Substitutions in an antibody Fv modelled against a Streptomyces CdiI domain protein

The target was a CdiI immunity protein domain-containing protein from Streptomyces.

Target sequence: MARIEHFRNFFRVHLDLERGYENTGELRPTLLSFSDSYVKLIREGFEQIMADDAFGPDEYERLTDIEFPDRETLHTYLRDMYDYLFNGAPEQPMPPGY

Starting Fv, with heavy and light chains each numbered sequentially: VH: QVQLVQSGAEVKKPGASVKVSCKASGYTFKIQFINWVRQAPGQGLEWMGWIWPSAGDSDYAQKVQGRVTMTADTSTSTAYMDLRSLRSDDTAVYYCAREDLSLFITGMHVWGQGTTVTVSS VL: DIVMTQTPLSLSVTPGQPASISCKSSQSLLWNGDYTYLYWYLQKPGQPPQLLIYEVSNRFSGVPDRFSGSGSGTDFTLKISRVEAEDVGIYYCMQDIEFPYTFGQGTKVEIK

This is the structural model for those sequences.
Amino acid sequence: MARIEHFRNFFRVHLDLERGYENTGELRPTLLSFSDSYVKLIREGFEQIMADDAFGPDEYERLTDIEFPDRETLHTYLRDMYDYLFNGAPEQPMPPGY
Amino acid sequence: QVQLVQSGAEVKKPGASVKVSCKASGYTFKIQFINWVRQAPGQGLEWMGWIWPSAGDSDYAQKVQGRVTMTADTSTSTAYMDLRSLRSDDTAVYYCAREDLSLFITGMHVWGQGTTVTVSS
Amino acid sequence: DIVMTQTPLSLSVTPGQPASISCKSSQSLLWNGDYTYLYWYLQKPGQPPQLLIYEVSNRFSGVPDRFSGSGSGTDFTLKISRVEAEDVGIYYCMQDIEFPYTFGQGTKVEIK
Repeated sequence: MARIEHFRNFFRVHLDLERGYENTGELRPTLLSFSDSYVKLIREGFEQIMADDAFGPDEYERLTDIEFPDRETLHTYLRDMYDYLFNGAPEQPMPPGY
Repeated sequence: QVQLVQSGAEVKKPGASVKVSCKASGYTFKIQFINWVRQAPGQGLEWMGWIWPSAGDSDYAQKVQGRVTMTADTSTSTAYMDLRSLRSDDTAVYYCAREDLSLFITGMHVWGQGTTVTVSS
Repeated sequence: DIVMTQTPLSLSVTPGQPASISCKSSQSLLWNGDYTYLYWYLQKPGQPPQLLIYEVSNRFSGVPDRFSGSGSGTDFTLKISRVEAEDVGIYYCMQDIEFPYTFGQGTKVEIK
């Protein structure tokens, strides 16, 4: 299976509109329960998309069904999610409309 | 603009080894995945293997398993392919190709210029 | 290993005319009902391969819209609506759904 499909599945399964925000606070423990290799893949994938100025709301909505008003709002959210997952921030960020 | 710059051409005798380098330059956050693909004269493309530099994970094509080692130095953004016990049918152009961890754009979208390895007695 | 079979292996095309290349895989390249891991590369004379089409039908950045990809499952097609002199080279399909990655034999496209 291609490594990209593991990364895509993280968004589809854990950050989509219907499932990603039902159990606030469980996402970080769930992610960290997987293998070190998987966690590293997700971390590096986030770092890459956060550095990609071309990554925007239309691309994100295709995977998650979540609409963001602009690139700046999306990238702020992604940085906050990264900090929650990997840098010890205490609370999972919520997308617009939550 | 990201570039992959490979080491120069090599002429080797059967039984020798060759180590080809592949250095990323330009804008790059880190090497995500590096594929090695070779092309014998007048032939098609043959995948040899793949390395994930930051994890040290690699996978090799069965045909070269046991004779190849792929490594990377993330501090210099350089990947290496070491092919041992060379045979005349290893004569080829060897390419490195970068594959990024992206949600939407996939495939080997950055290729090195190629390194010609000639194995002759 | 997944075998990728291209037809034809060679095309000679009058400038401005269309070209069509077929690629068939020995196994489905559709993963999980979502994504199909089929790619097209062009190797121009004296150059390394370059990505044209990723995931069946998506043109890579800078690829002219006269190139289009289609297909599903095991049967795929690359079309060039009007062949230009700069399109000369060898076209390869490739799969990366599983290791080892495998390429088709190549289709050489030449101008008449």

All structures and reported effects came from computational prediction, not from measurement.

1. Light Tyr35Asp, in CDR-L1, gave a predicted gain. The tyrosine had rested against target Arg8, whereas the aspartate formed salt bridges with both Arg8 and Arg12. These arginines lie one helical turn apart, and a carboxylate probably suited their combined positive charge better than an aromatic ring. This candidate became the incumbent.

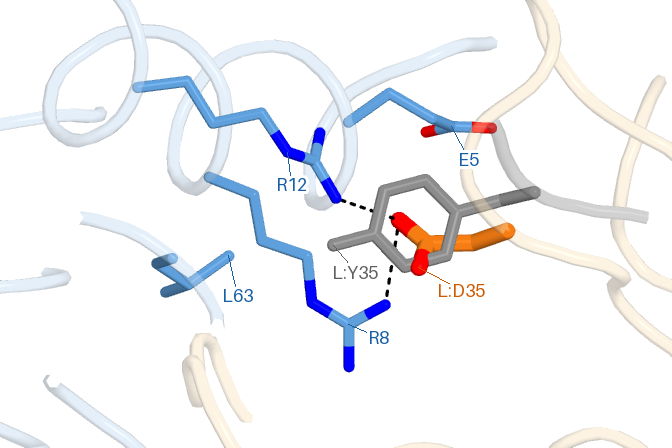
Light Tyr35Asp, with the old side chain gray, the new one orange, and target Glu5, Arg8, Arg12 and Leu63 blue. In every panel, a dashed line is a polar contact in that particular model; the text counts only contacts that most of the models share.

2. Heavy Phe104Tyr (CDR-H3) with light Glu98Leu (CDR-L3) left computed binding about level. The tyrosine kept the ring's contacts with target Phe55 and Glu59 and added a hydrogen bond to Asp52, while light position 98 lost a marginal contact with target Met1. The extra bond brought no evident net benefit, and neither substitution was kept.

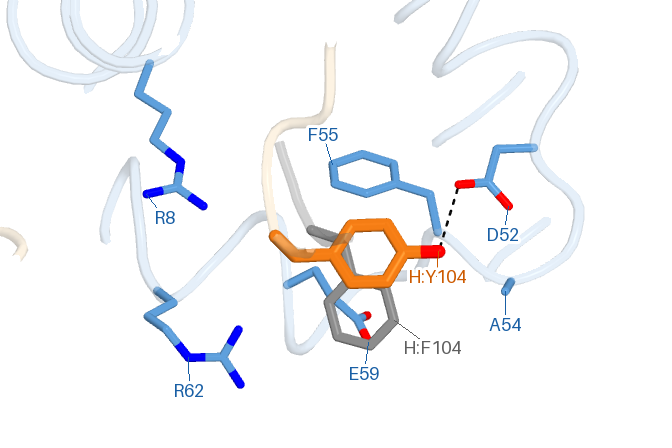
Heavy Phe104Tyr beside target Asp52, Phe55 and Glu59.

3. Heavy Arg98Gln, at the base of CDR-H3, made little predicted difference. The arginine had only grazed target Gln48, and the glutamine made no consistent contact, suggesting that this charge contributed little to the interface. The incumbent stood.

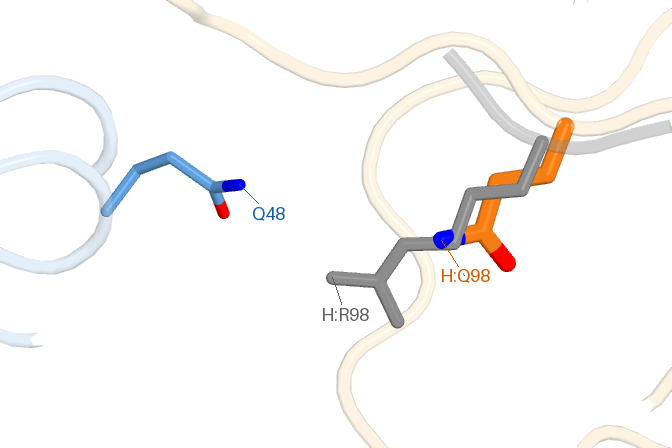
Heavy Arg98Gln with target Gln48.

4. Heavy Phe33Tyr (CDR-H1) with heavy Ser54Glu (CDR-H2) produced a large predicted loss and was discarded. In the incumbent, the phenylalanine lay against target Arg3, while the serine touched target Lys40 and hydrogen-bonded to Glu44. The candidate could not be placed reliably on the target. A glutamate beside Glu44 might have replaced a hydrogen bond with repulsion, but neither substitution was tested alone.

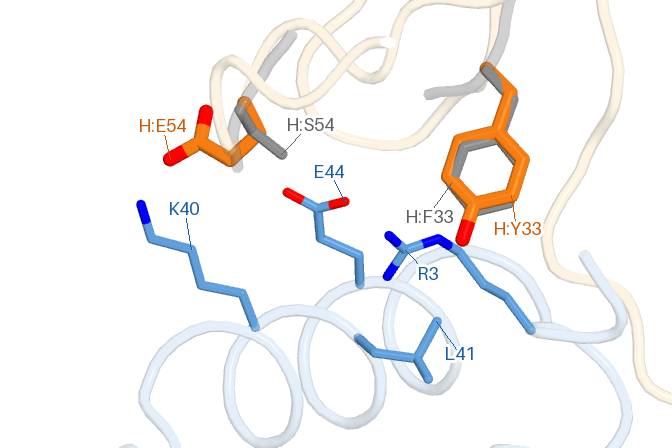
Heavy Phe33Tyr and Ser54Glu with target Arg3, Lys40, Leu41 and Glu44.

5. With heavy Leu101Phe (CDR-H3) and light Asp34Glu (CDR-L1), computed binding held steady. The phenylalanine occupied the leucine's site among target Phe7, Leu41, Glu44 and Gly45, and the glutamate preserved the salt bridge to target Arg12. Each retained the character of the residue it replaced, which may explain the tolerance. Neither was carried forward.

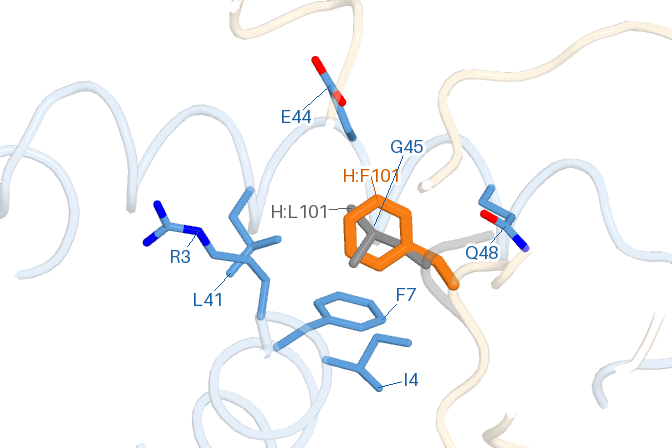
Heavy Leu101Phe among target Phe7, Leu41, Glu44, Gly45 and Gln48.

6. The heavy Ile31Val candidate was expected to bind about as well as the incumbent. The isoleucine, in CDR-H1, had no persistent target contact, and the smaller valine only brushed target Glu44, Glu47 and Gln48. One methyl group apparently mattered little at this peripheral position, and the incumbent was retained.

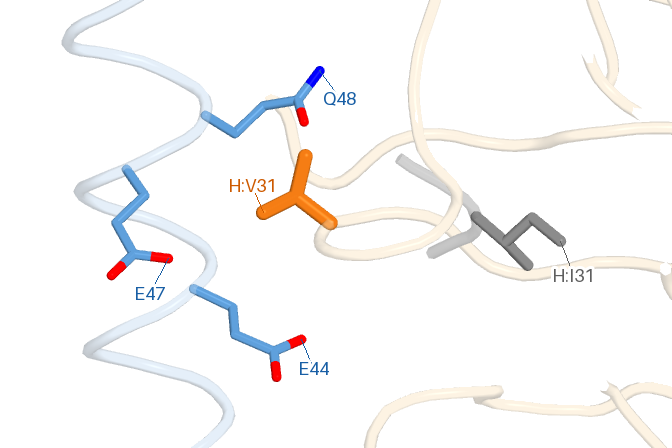
Heavy Ile31Val near target Glu44, Glu47 and Gln48, with the old binder superposed on the new pose.

7. Heavy Trp52Leu, in CDR-H2, sent computed binding sharply down. The tryptophan had covered target Lys40 and Leu41 and hydrogen-bonded to Glu44. Leucine offers less surface and no side-chain donor, so it probably could not fill both roles, although the modelled complex was too uncertain to show its contacts. The tryptophan stayed.

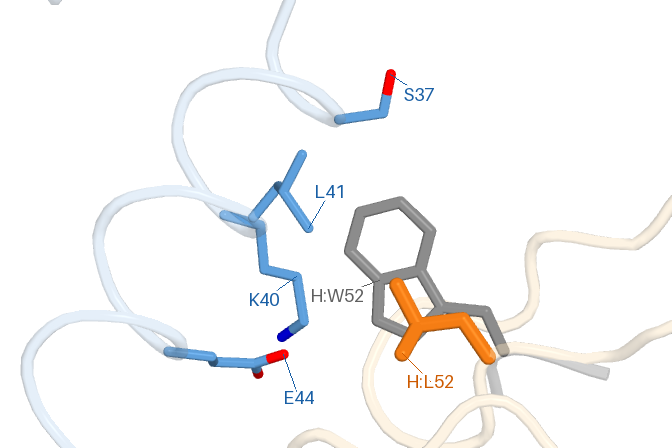
Heavy Trp52Leu with target Ser37, Lys40, Leu41 and Glu44.

8. Heavy Trp50Gln, in the same loop, was predicted to be roughly neutral. Packing against target Arg3 gave way to a hydrogen bond with it, and that arginine also gained a salt bridge to heavy Asp59 and a contact with heavy Trp52. These interactions may have compensated for the missing ring. The substitution was not adopted.

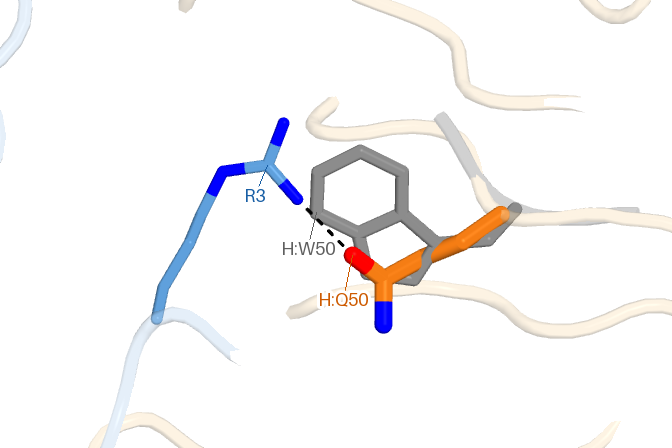
Heavy Trp50Gln beside target Arg3.

9. The heavy Phe104Arg candidate was expected to be a stronger binder. Like the phenylalanine, the arginine lay along target Phe55 and Glu59, but it also reached Ala54 and formed a salt bridge with Asp52. Adding a complementary charge while preserving the packing probably outweighed the loss of a backbone hydrogen bond between heavy Leu103 and target Arg8. This candidate replaced the incumbent.

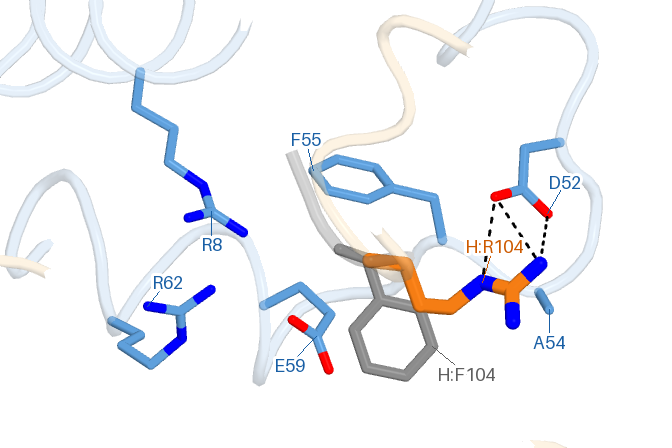
Heavy Phe104Arg with target Asp52, Ala54, Phe55 and Glu59.

10. Light Asp96Val, in CDR-L3, brought no appreciable predicted change. Both side chains made only glancing contact with target Ala2, consistent with a position where neither charge nor hydrophobicity counted for much. The incumbent remained.

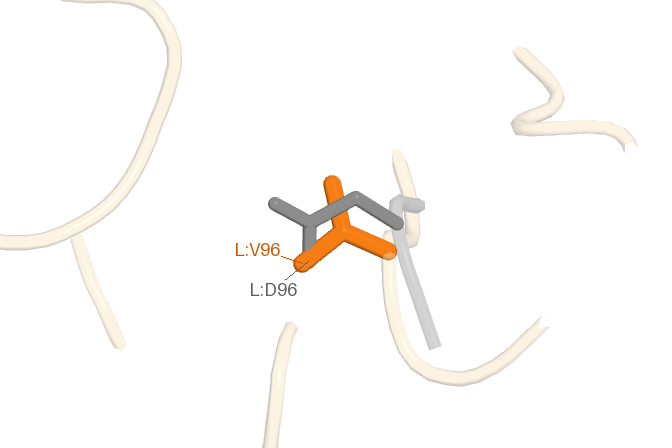
Light Asp96Val, with no target residue near enough to be drawn.

11. After light Asp34Ser, computed binding went down. The aspartate had leaned on target Arg12 and formed a salt bridge with it, whereas the neutral serine scarcely reached Arg12 or Glu5. Together with the tolerance of glutamate in candidate 5, this suggested that negative charge was what mattered here. The aspartate was kept.

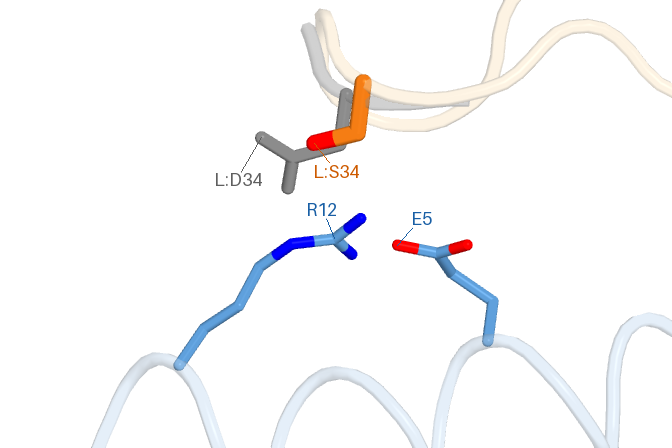
Light Asp34Ser near target Glu5 and Arg12.

12. Combining heavy Tyr27Ser (CDR-H1) and heavy Leu103Gln (CDR-H3) led to a large predicted loss. The tyrosine had made no stable target contact, but the leucine had nestled among target Phe7, Arg8, Phe11, Ile49, Phe55 and Leu63. No dependable binding geometry emerged for the candidate, which was dropped. A polar amide in that largely hydrophobic pocket was a plausible cause, although removing the tyrosine could also have disturbed CDR-H1.

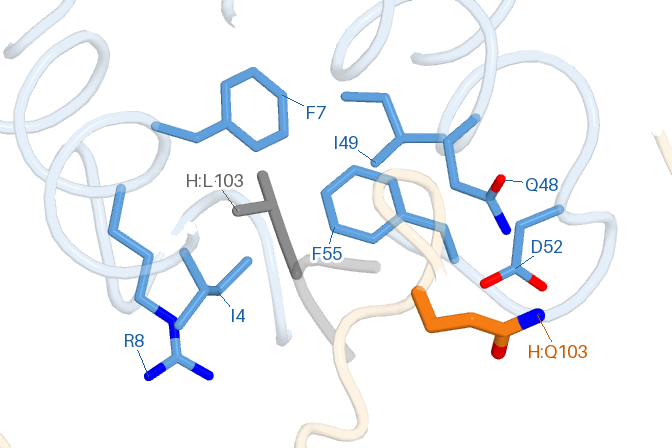
Heavy Leu103Gln, superposed on the earlier design's pose, with target Phe7, Arg8, Ile49 and Phe55.

13. The candidate carrying heavy Ser102Thr and heavy Arg104Lys, both in CDR-H3, was expected to be a much weaker binder. Threonine, like serine, only skimmed the target. Lysine kept the contact with target Glu59 but, despite its charge, lost the Asp52 salt bridge and the packing against Ala54 and Phe55. Arginine's longer reach may have mattered, or the branched threonine may have shifted the loop. Both substitutions were set aside.

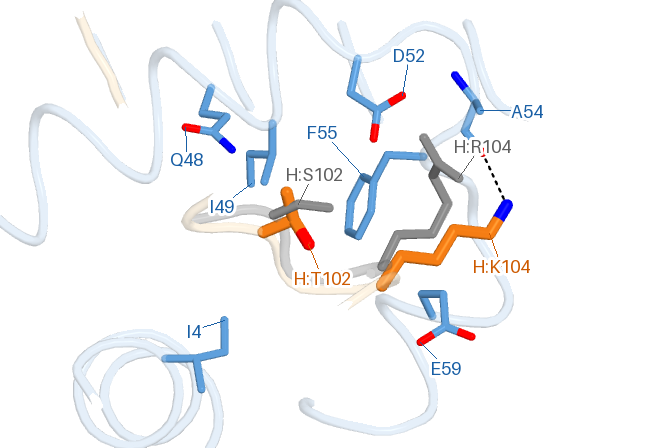
Heavy Ser102Thr and Arg104Lys with target Ile4, Asp52, Ala54, Phe55 and Glu59.

14. Heavy Ile31Val together with heavy Ser102Leu raised computed binding. The leucine settled against target Asp52, which the serine had hardly reached, while position 31 still lacked a lasting contact. Heavy Gln32 also gained packing against target Gln48, as did heavy Arg104 against target Asp52. Because Ile31Val alone had been neutral in candidate 6, the leucine's added surface was the likelier cause. Both substitutions entered the incumbent.

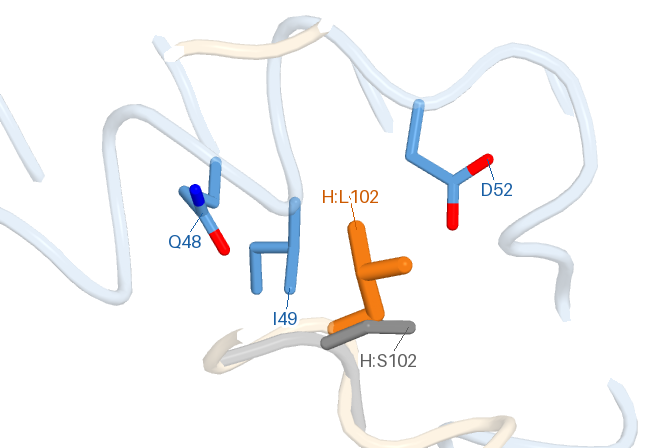
Heavy Ser102Leu beside target Gln48, Ile49 and Asp52.

15. With heavy Ala55Val (CDR-H2) and heavy Leu101Tyr, computed binding fell steeply. The valine kept the alanine's contact with target Lys40. The tyrosine gained a hydrogen bond to target Glu44 but lacked the leucine's contact with Phe7 and its backbone hydrogen bond to Gln48. Since phenylalanine had been tolerated in candidate 5, the hydroxyl was more suspect than the ring. The valine might also have crowded heavy Trp52, which lost contact with target Lys40. The incumbent was unchanged.

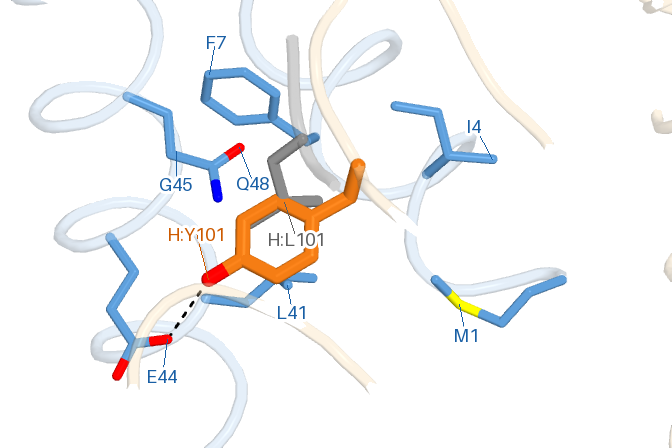
Heavy Leu101Tyr among target Ile4, Phe7, Leu41, Glu44, Gly45 and Gln48.

16. Light Ile97Trp, in CDR-L3, resulted in a predicted loss and was not kept. The isoleucine had sat loosely by target Met1 and Ala2, and the tryptophan formed backbone-to-backbone hydrogen bonds with both. Those contacts did not explain the outcome, though a new close approach between the like charges of light Asp34 and target Glu5 may have contributed.

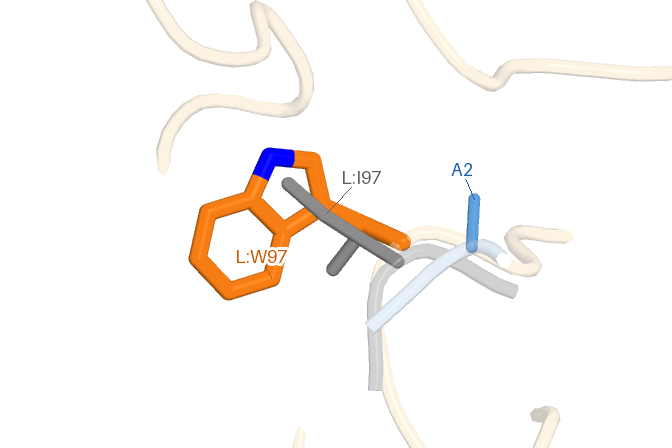
Light Ile97Trp beside target Ala2.

Candidate 14 was the best overall and was expected to be a much stronger binder than the starting Fv. It carried light Tyr35Asp and heavy Ile31Val, Ser102Leu and Phe104Arg.

Final Fv: VH: QVQLVQSGAEVKKPGASVKVSCKASGYTFKVQFINWVRQAPGQGLEWMGWIWPSAGDSDYAQKVQGRVTMTADTSTSTAYMDLRSLRSDDTAVYYCAREDLLLRITGMHVWGQGTTVTVSS VL: DIVMTQTPLSLSVTPGQPASISCKSSQSLLWNGDDTYLYWYLQKPGQPPQLLIYEVSNRFSGVPDRFSGSGSGTDFTLKISRVEAEDVGIYYCMQDIEFPYTFGQGTKVEIK

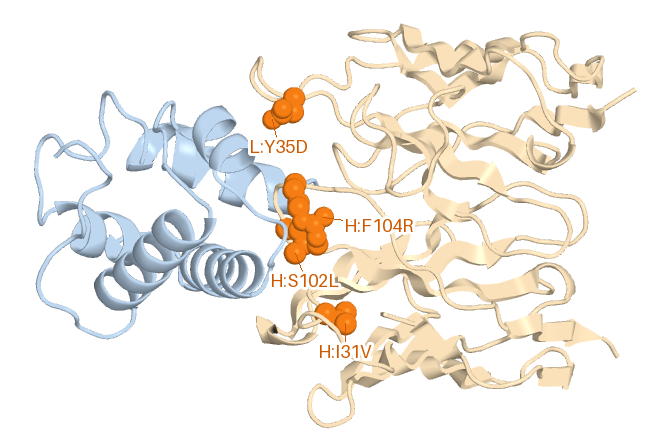
The final complex, with the target pale blue, the binder pale orange, and side chains that differ from the start as orange spheres.

The predictions favored a hydrophobic CDR-H3 center flanked by complementary charges. Leucines at heavy 101 and 103 covered the nonpolar surface around target Phe7, Leu41, Ile49 and Phe55. Beside them, arginine at heavy 104 paired with target Asp52, and leucine at heavy 102 probably added useful packing. Acidic side chains were preferred at light 34 and 35, facing the target's Arg8 and Arg12 patch. In CDR-H2, tryptophan at heavy 52 supplied both broad packing and a hydrogen bond to target Glu44, which heavy Ser54 also engaged. Heavy 31, 50 and 98 and light 96 tolerated the substitutions tried.

The predictions disfavored leucine at heavy 52, removal of the charge at light 34, and tryptophan at light 97. With less certainty, because the evidence came from paired substitutions, they also argued against polar groups at heavy 101 and 103, an acid at heavy 54, and lysine in place of arginine at heavy 104.